Mutating a minibinder against a RelE/RelB antitoxin

The target was the antitoxin of a RelE/RelB toxin-antitoxin system.

Target sequence: MQTVLNATDVRANFGGFIDTIVREKPQAVKRNRDVIMAFSKQQMRELLSIYELTFEYEQDEDGRYAGSIEQIEDIVADGESVNELRMELARHLVEYAIDYENNYSRYYNTPNRHKHAPYILRVLLEDNLEAVSQMFHA

Starting minibinder: MEEIVKEYAKRMEAIVSSAKSAEEAISALEALEAEAIVVKKAKKAELRKEGVDPERHEALIKFVHNMGEVIYDIQEYIAEFKKQL

Computed backbone of the complex, before any changes:
């Protein structure tokens, strides 16, 4: 059973709270009836890694690739190579993730968008497009 | 293709504004959703056909995205009307 910190105590020593999370373990914080969990970026990255992103594609007779993200099928792209396709899919996914973040409550509560949330959070944890593109497995 | 997406959005809003009951709205919206999905899938399939020039590819990619957005909006309205039942 995890120790739950009071919000007042966290406020009084926020630096120590951050240090414990980053170096040791996730922490729980309570304010009245509300309990939250706080994780470092690395801890969240590891937890969310089970939400695998995959893409499918076909090559045409001209040698061009077209495909989509299997977990978010409306994200489609094309490219002259599998790597170009991957980069284009990643670019569109980042755009969707930013839009999702800016409208989180609405999108999370929309039928058929709810299931996208873990993938969106995976994307939002990264600082650059290359890192997002490396998440995809064909 | 932008005009097709806009027409579906207009049809959605017309149903929402003119329906006389939640049941009527849900029925009409579900029919619109089904139609929009078929149109979206046809355009997604067109992206895979050879001989489509780069400008058409970009238009198809945007169409699939924007029609998907309209479909999500339709689904959101359906869920809202179902709460009234």

All structures and outcomes described here were predicted by computation, and none was measured in an experiment.

Round 1 made K40I in helix 2 of the starting design, and the modelled interaction got much weaker. The binder's lysine had lain against target D74 and formed a salt bridge with it. Isoleucine offers a hydrocarbon surface but no charge to pair with an aspartate, which probably explains the loss. The variant could not be placed reliably on the target, and the starting design remained the running best.

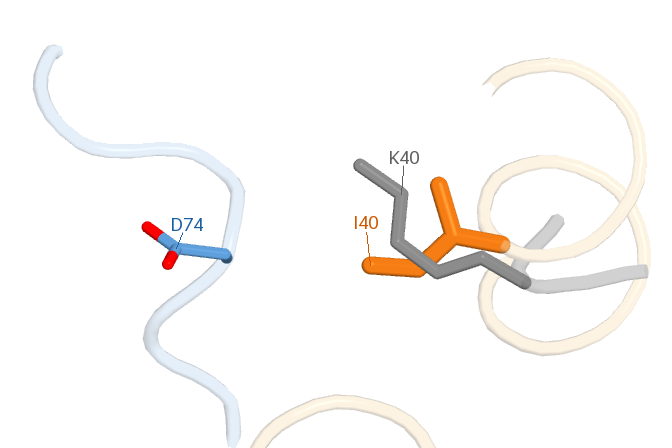
K40I beside target D74, with the old side chain in gray, the new one in orange and the target in blue. Dashes in these pictures mark polar contacts in a single prediction; the discussion ignores those that don't recur across predictions.

In round 2, Q75W in helix 3 gave a far poorer predicted binder. The glutamine had made a hydrogen bond to N112, in a target loop. No dependable binding arrangement emerged with tryptophan, whose rigid ring may have been too bulky for a spot served by a slim, flexible amide.

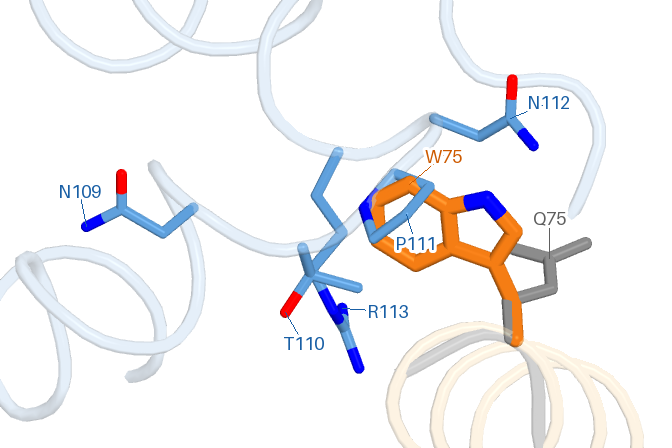
Q75W laid onto the earlier design's pose, near target residues N109 to R113.

Round 3 tried R48A in helix 2, and the variant was expected to be a weaker binder. Arginine had formed a salt bridge with target E56 and rested on target A66, both in strands. Alanine has neither the charge nor the length for those roles, a likely cause of the decline, although the variant's placement was uncertain.

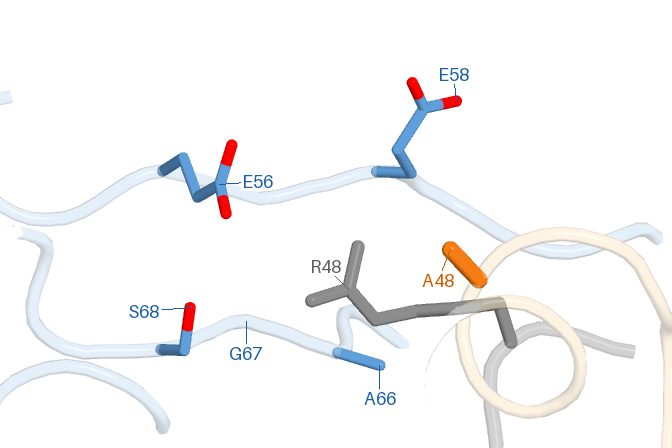
R48A with target E56, E58 and A66.

With E76D in helix 3, round 4 weakened the modelled interaction. The glutamate had lain along target R106 and paired with its positive charge. Aspartate keeps the negative charge on a chain one carbon shorter, so reach seemed to matter here. The predicted complex was too uncertain to confirm this.

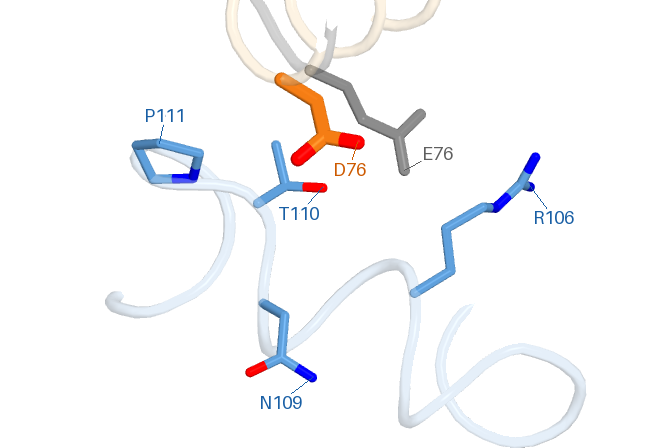
E76D with target R106, N109, T110 and P111.

Round 5 introduced Y72F in helix 3 and produced a much poorer predicted binder. The tyrosine had sat against target N112 and R113. Phenylalanine lacks only the hydroxyl, which may suit these polar surroundings. However, no hydrogen bond had been seen for that group and the variant had no trustworthy placement, so the contacts did not explain the size of the loss.

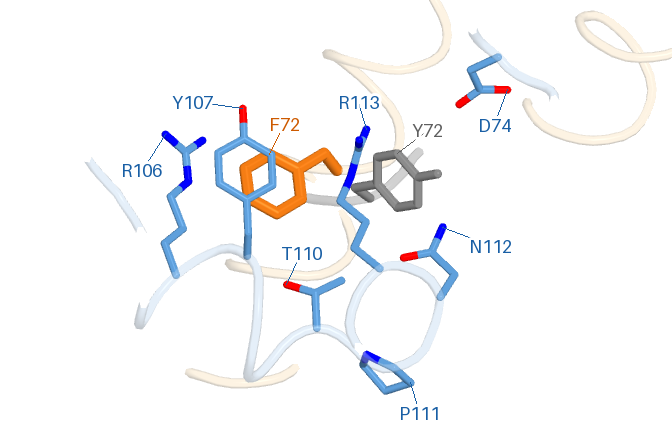
Y72F among target residues including D74, N112 and R113.

Y72D followed in round 6, and this variant was expected to be a far weaker binder than the running best. An aspartate might in principle pair with target R113, but no reliable complex was predicted. Removing the ring presumably removed the broad surface that had met target N112 and R113, and a complementary charge did not make up for it.

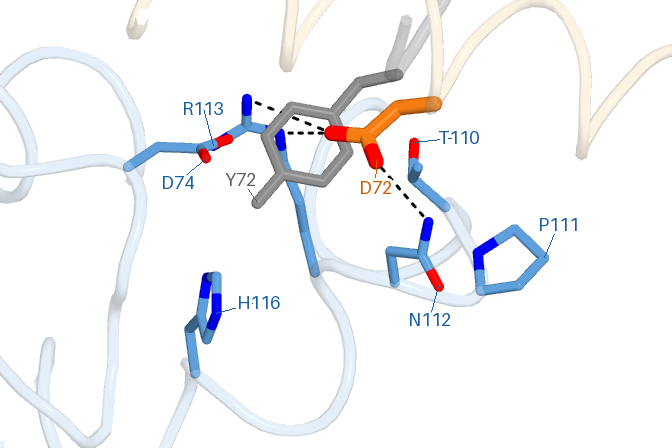
Y72D near target D74, N112, R113 and H116.

The mutation in round 7 was K44S, in helix 2, and the modelled interaction became much weaker. Lysine had hydrogen-bonded to the backbone of target E73 while leaning on target V76. Serine can also donate a hydrogen bond, but it was probably too short to reach either partner. Where this variant would sit remained unresolved.

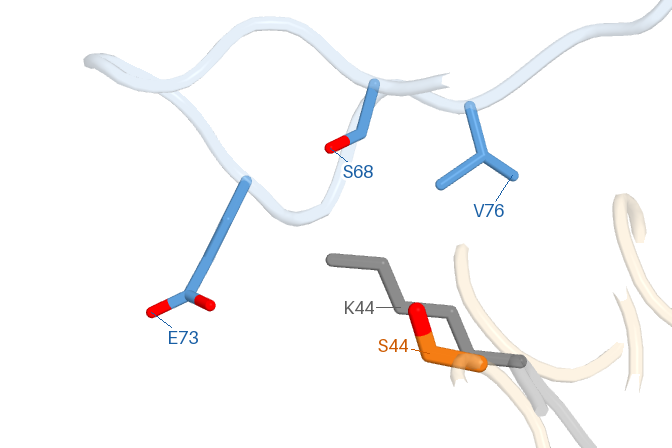
K44S with target S68, E73 and V76.

Round 8 tested L47V in helix 2, which made a far poorer predicted binder. Leucine had made a hydrophobic contact with V76 on a target strand, whereas the variant found no convincing position on the target. Valine is shorter and branches close to the backbone, so it may have left a gap, and it is also less suited to a helix.

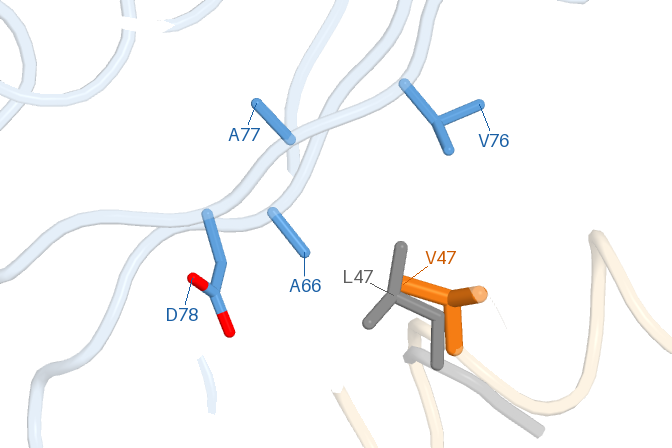
L47V facing target A66, V76, A77 and D78.

Round 9 combined R48N and E76N, and the result was expected to be a weaker binder. Binder R48 had formed a salt bridge with target E56, and binder E76 with target R106. Short, neutral asparagines could preserve neither pairing, and the predicted complex was unreliable. Because the mutations came together, their shares of the loss could not be separated.

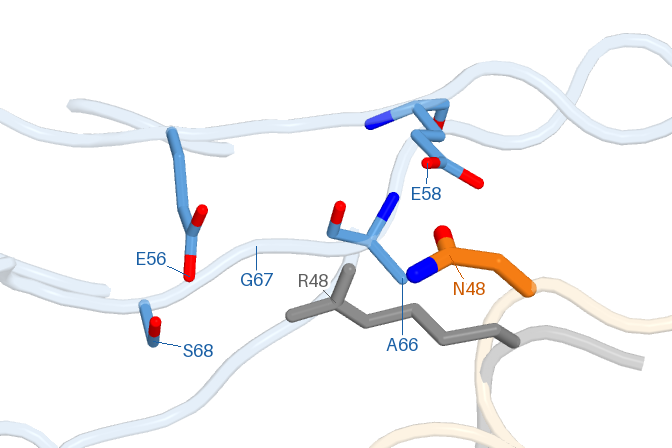
R48N with target E56, E58 and A66.

In round 10, L47F made the modelled interaction much stronger. Where leucine had rested on target V76, phenylalanine spread across target A66, V76, A77 and D78, and a backbone hydrogen bond linked the position to target R64. Binder H57 also came to lie against target R64 and hydrogen-bond to it. Read alongside the valine result, this suggested that the target's strands offered a largely nonpolar patch that a broad ring covered more fully. The L47F design became the running best.

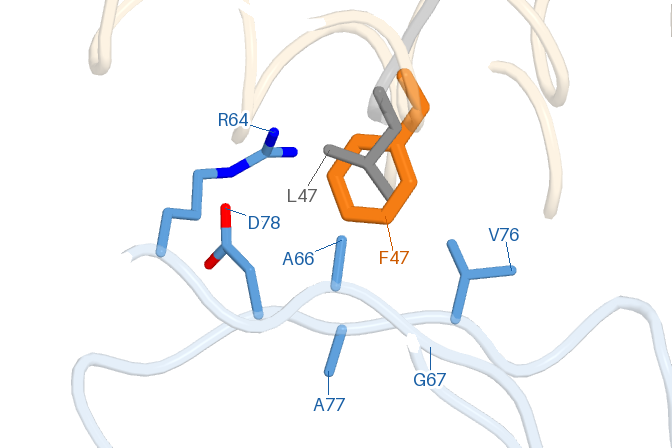
L47F with target R64, A66, V76, A77 and D78.

Round 11 added G68S, in helix 3, to that design and yielded a much poorer predicted binder. The glycine had only grazed target D74, and the serine variant could not be positioned with any certainty. A residue with little contact can still matter: glycine has no side chain, and its small size may have let the helix approach the target closely.

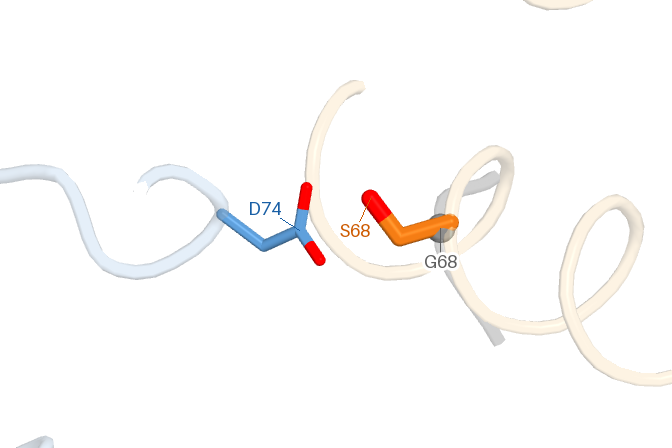
G68S next to target D74.

E76Y, in round 12, gave a design expected to be a far stronger binder. The salt bridge to target R106 was gone, but the tyrosine lay against both R106 and T110 of the target. Elsewhere, binder Y72 gained contact with target H116, and binder E69 was no longer close to the like-charged target D99. An aromatic ring can lie along an arginine side chain, and that wider contact was plausibly worth more than an exposed charge pair. The running best now carried L47F and E76Y.

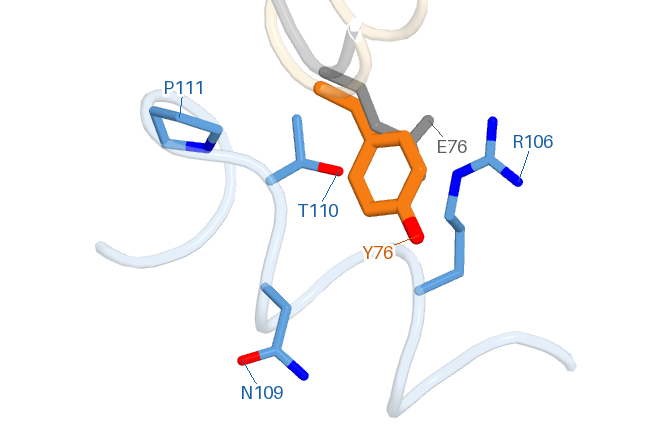
E76Y with target R106, N109, T110 and P111.

Round 13 made F47D, and the modelled interaction got far weaker. The ring's contacts across the target strands disappeared, and the aspartate put a negative charge near target D78. Binder H57 lost its hydrogen bond to target R64, though it gained packing against target D78, as binder K44 did against target V76. Lost nonpolar coverage and charge repulsion probably both contributed.

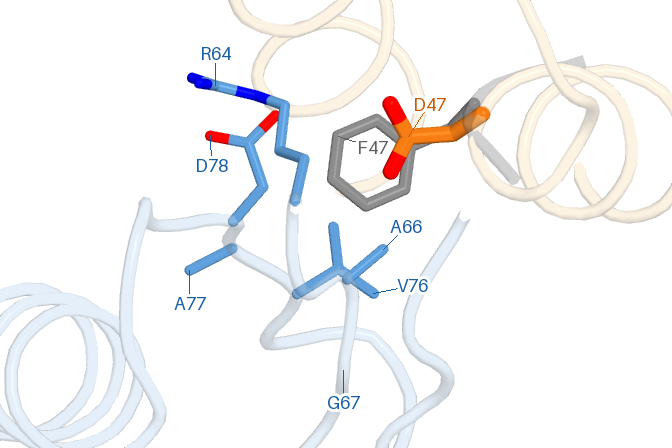
F47D facing target R64, A66, V76 and D78.

Y76N in round 14 was a much poorer predicted binder than the running best. Asparagine merely brushed target N109, T110 and P111, in place of the tyrosine's packing against target R106 and T110. Binder Y72 also lost contact with target H116, and binder A79 with target P111. As with aspartate earlier, a short side chain at binder position 76 seemed unable to span the gap.

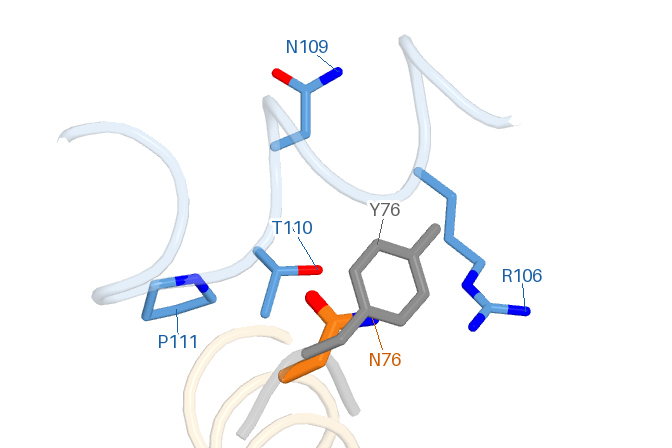
Y76N beside target R106, N109, T110 and P111.

Round 15 placed V64F in helix 3, and the modelled interaction weakened sharply. Valine had fitted against target D74 and V76, while phenylalanine kept only V76. Binder H65 gained contact with target H92, but helix 2 lost the packing of K40 against target D74 and the hydrogen bonds from K44 to target E73 and from F47 to target R64. The large ring may have acted as a wedge, shifting other residues away from their partners.

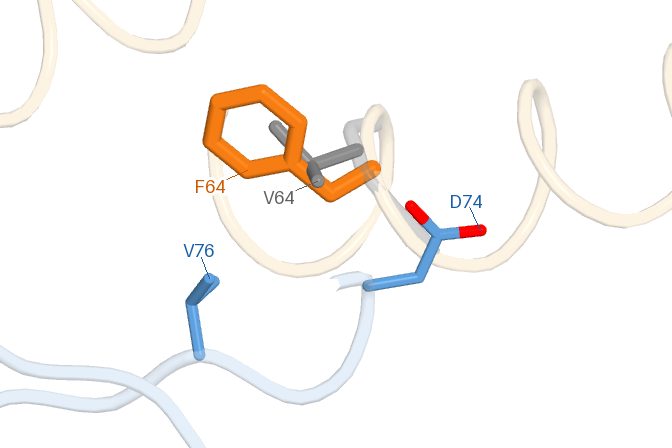
V64F with target D74 and V76.

After Y72W in round 16, the design was expected to be a weaker binder. Tryptophan retained contact with target R113 and H116 and reached target Y96, but gave up target T110 and N112. Binder E69 was again near the like charge of target D99. Together with the phenylalanine and aspartate variants, this suggested that tyrosine's particular size and polar tip matched the target loop best.

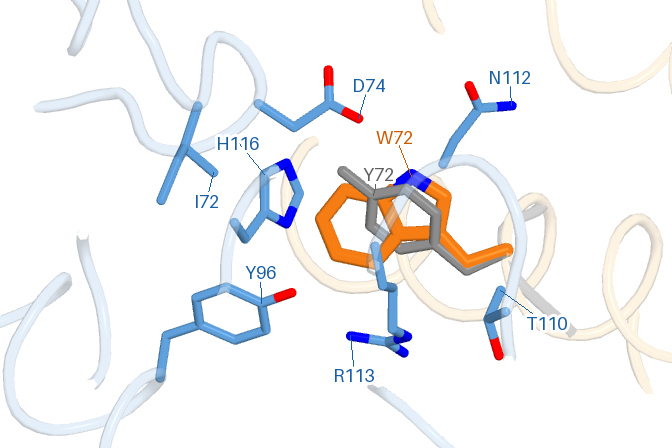
Y72W among target Y96, T110, N112, R113 and H116.

Round 17 tried V64L, which gave a poorer predicted binder. Like phenylalanine, leucine touched target V76 but lost target D74. Binder K40 no longer packed against D74 either, and binder F47 lost its contact with target D78 and its backbone hydrogen bond to target R64. A smaller increase in bulk had brought a smaller penalty, consistent with a tight space at binder position 64.

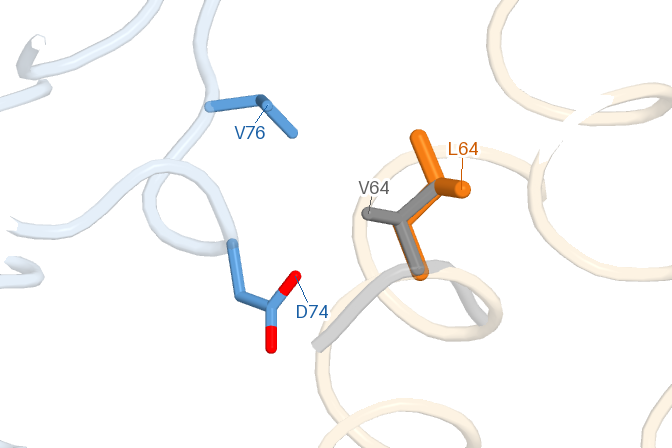
V64L with target D74 and V76.

In round 18, Y77F in helix 3 left the modelled interaction essentially unchanged. Both rings made only glancing contact with target R106, so the hydroxyl appeared to contribute little at this edge of the interface. The same substitution had been costly at binder position 72, a reminder that its effect depends on the surroundings. The mutation was not kept.

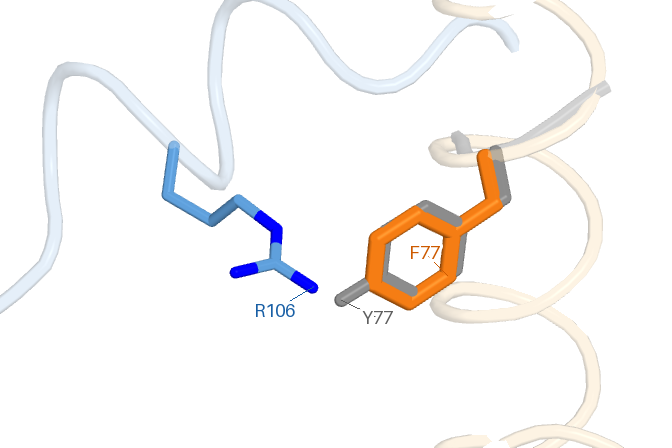
Y77F near target R106.

Round 19 paired H57S with E69N, both in helix 3, and produced a better predicted binder. Serine kept the histidine's hydrogen bond to target D78 but lost its contacts with target R64, which instead met binder V52 and formed a backbone hydrogen bond with binder K49. Asparagine hydrogen-bonded to target R113, replacing the glutamate's salt bridge to that residue and its hydrogen bond to target Y107. Binder E50 also stopped packing against target E61. The smaller serine may have made room for target R64 to meet the binder's loop, and the neutral asparagine may have been easier to accommodate near target D99, but neither mutation was tested alone. Both were carried into the running best.

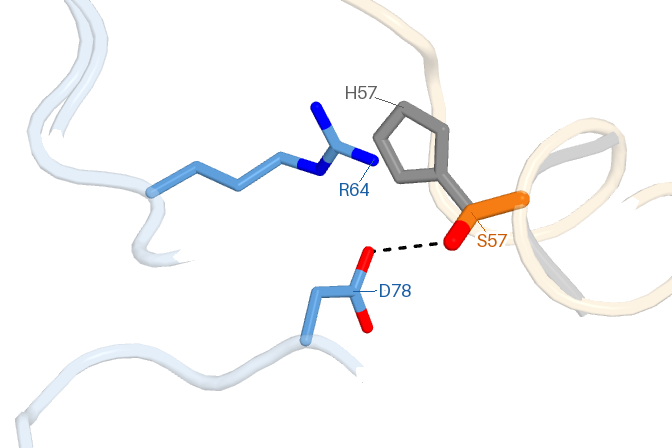
H57S with target R64 and D78.

The best design overall carried L47F, H57S, E69N and E76Y. It was expected to be a far stronger binder than the starting design, and its interface was predicted with confidence.

Final sequence: MEEIVKEYAKRMEAIVSSAKSAEEAISALEALEAEAIVVKKAKKAEFRKEGVDPERSEALIKFVHNMGNVIYDIQYYIAEFKKQL

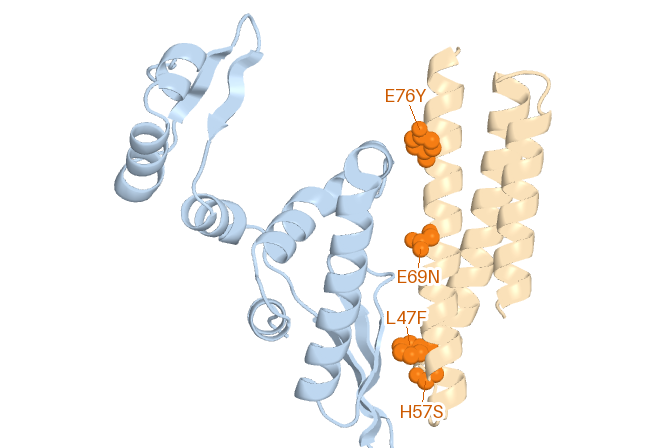
The whole final complex, with the target in pale blue, the binder in pale orange and the side chains that differ from the start as orange spheres.

Against this target, the predictions favored aromatic side chains at both ends of the interface. At one end, phenylalanine at binder position 47 covered the strand surface around target A66 and V76. At the other, tyrosines at binder positions 72 and 76 lay against the target stretch from R106 to H116. Long polar side chains supported them: binder K40, K44 and R48 brought positive charge to the acidic surface around target D74, E56 and E58, and binder Q75 hydrogen-bonded to target N112. Serine at binder position 57 and asparagine at 69 were favored as a pair, offering neutral hydrogen bonds to target D78 and R113.

Near target D74, the predictions preferred a compact valine at binder position 64 and glycine at 68, and disfavored added bulk at either. They also argued against shortening the binder's side chains at 44, 47, 48 or 76, putting a nonpolar residue at 40, placing an acid at 47 or 72, trading the tyrosine at 72 for another aromatic ring, or introducing tryptophan at 75.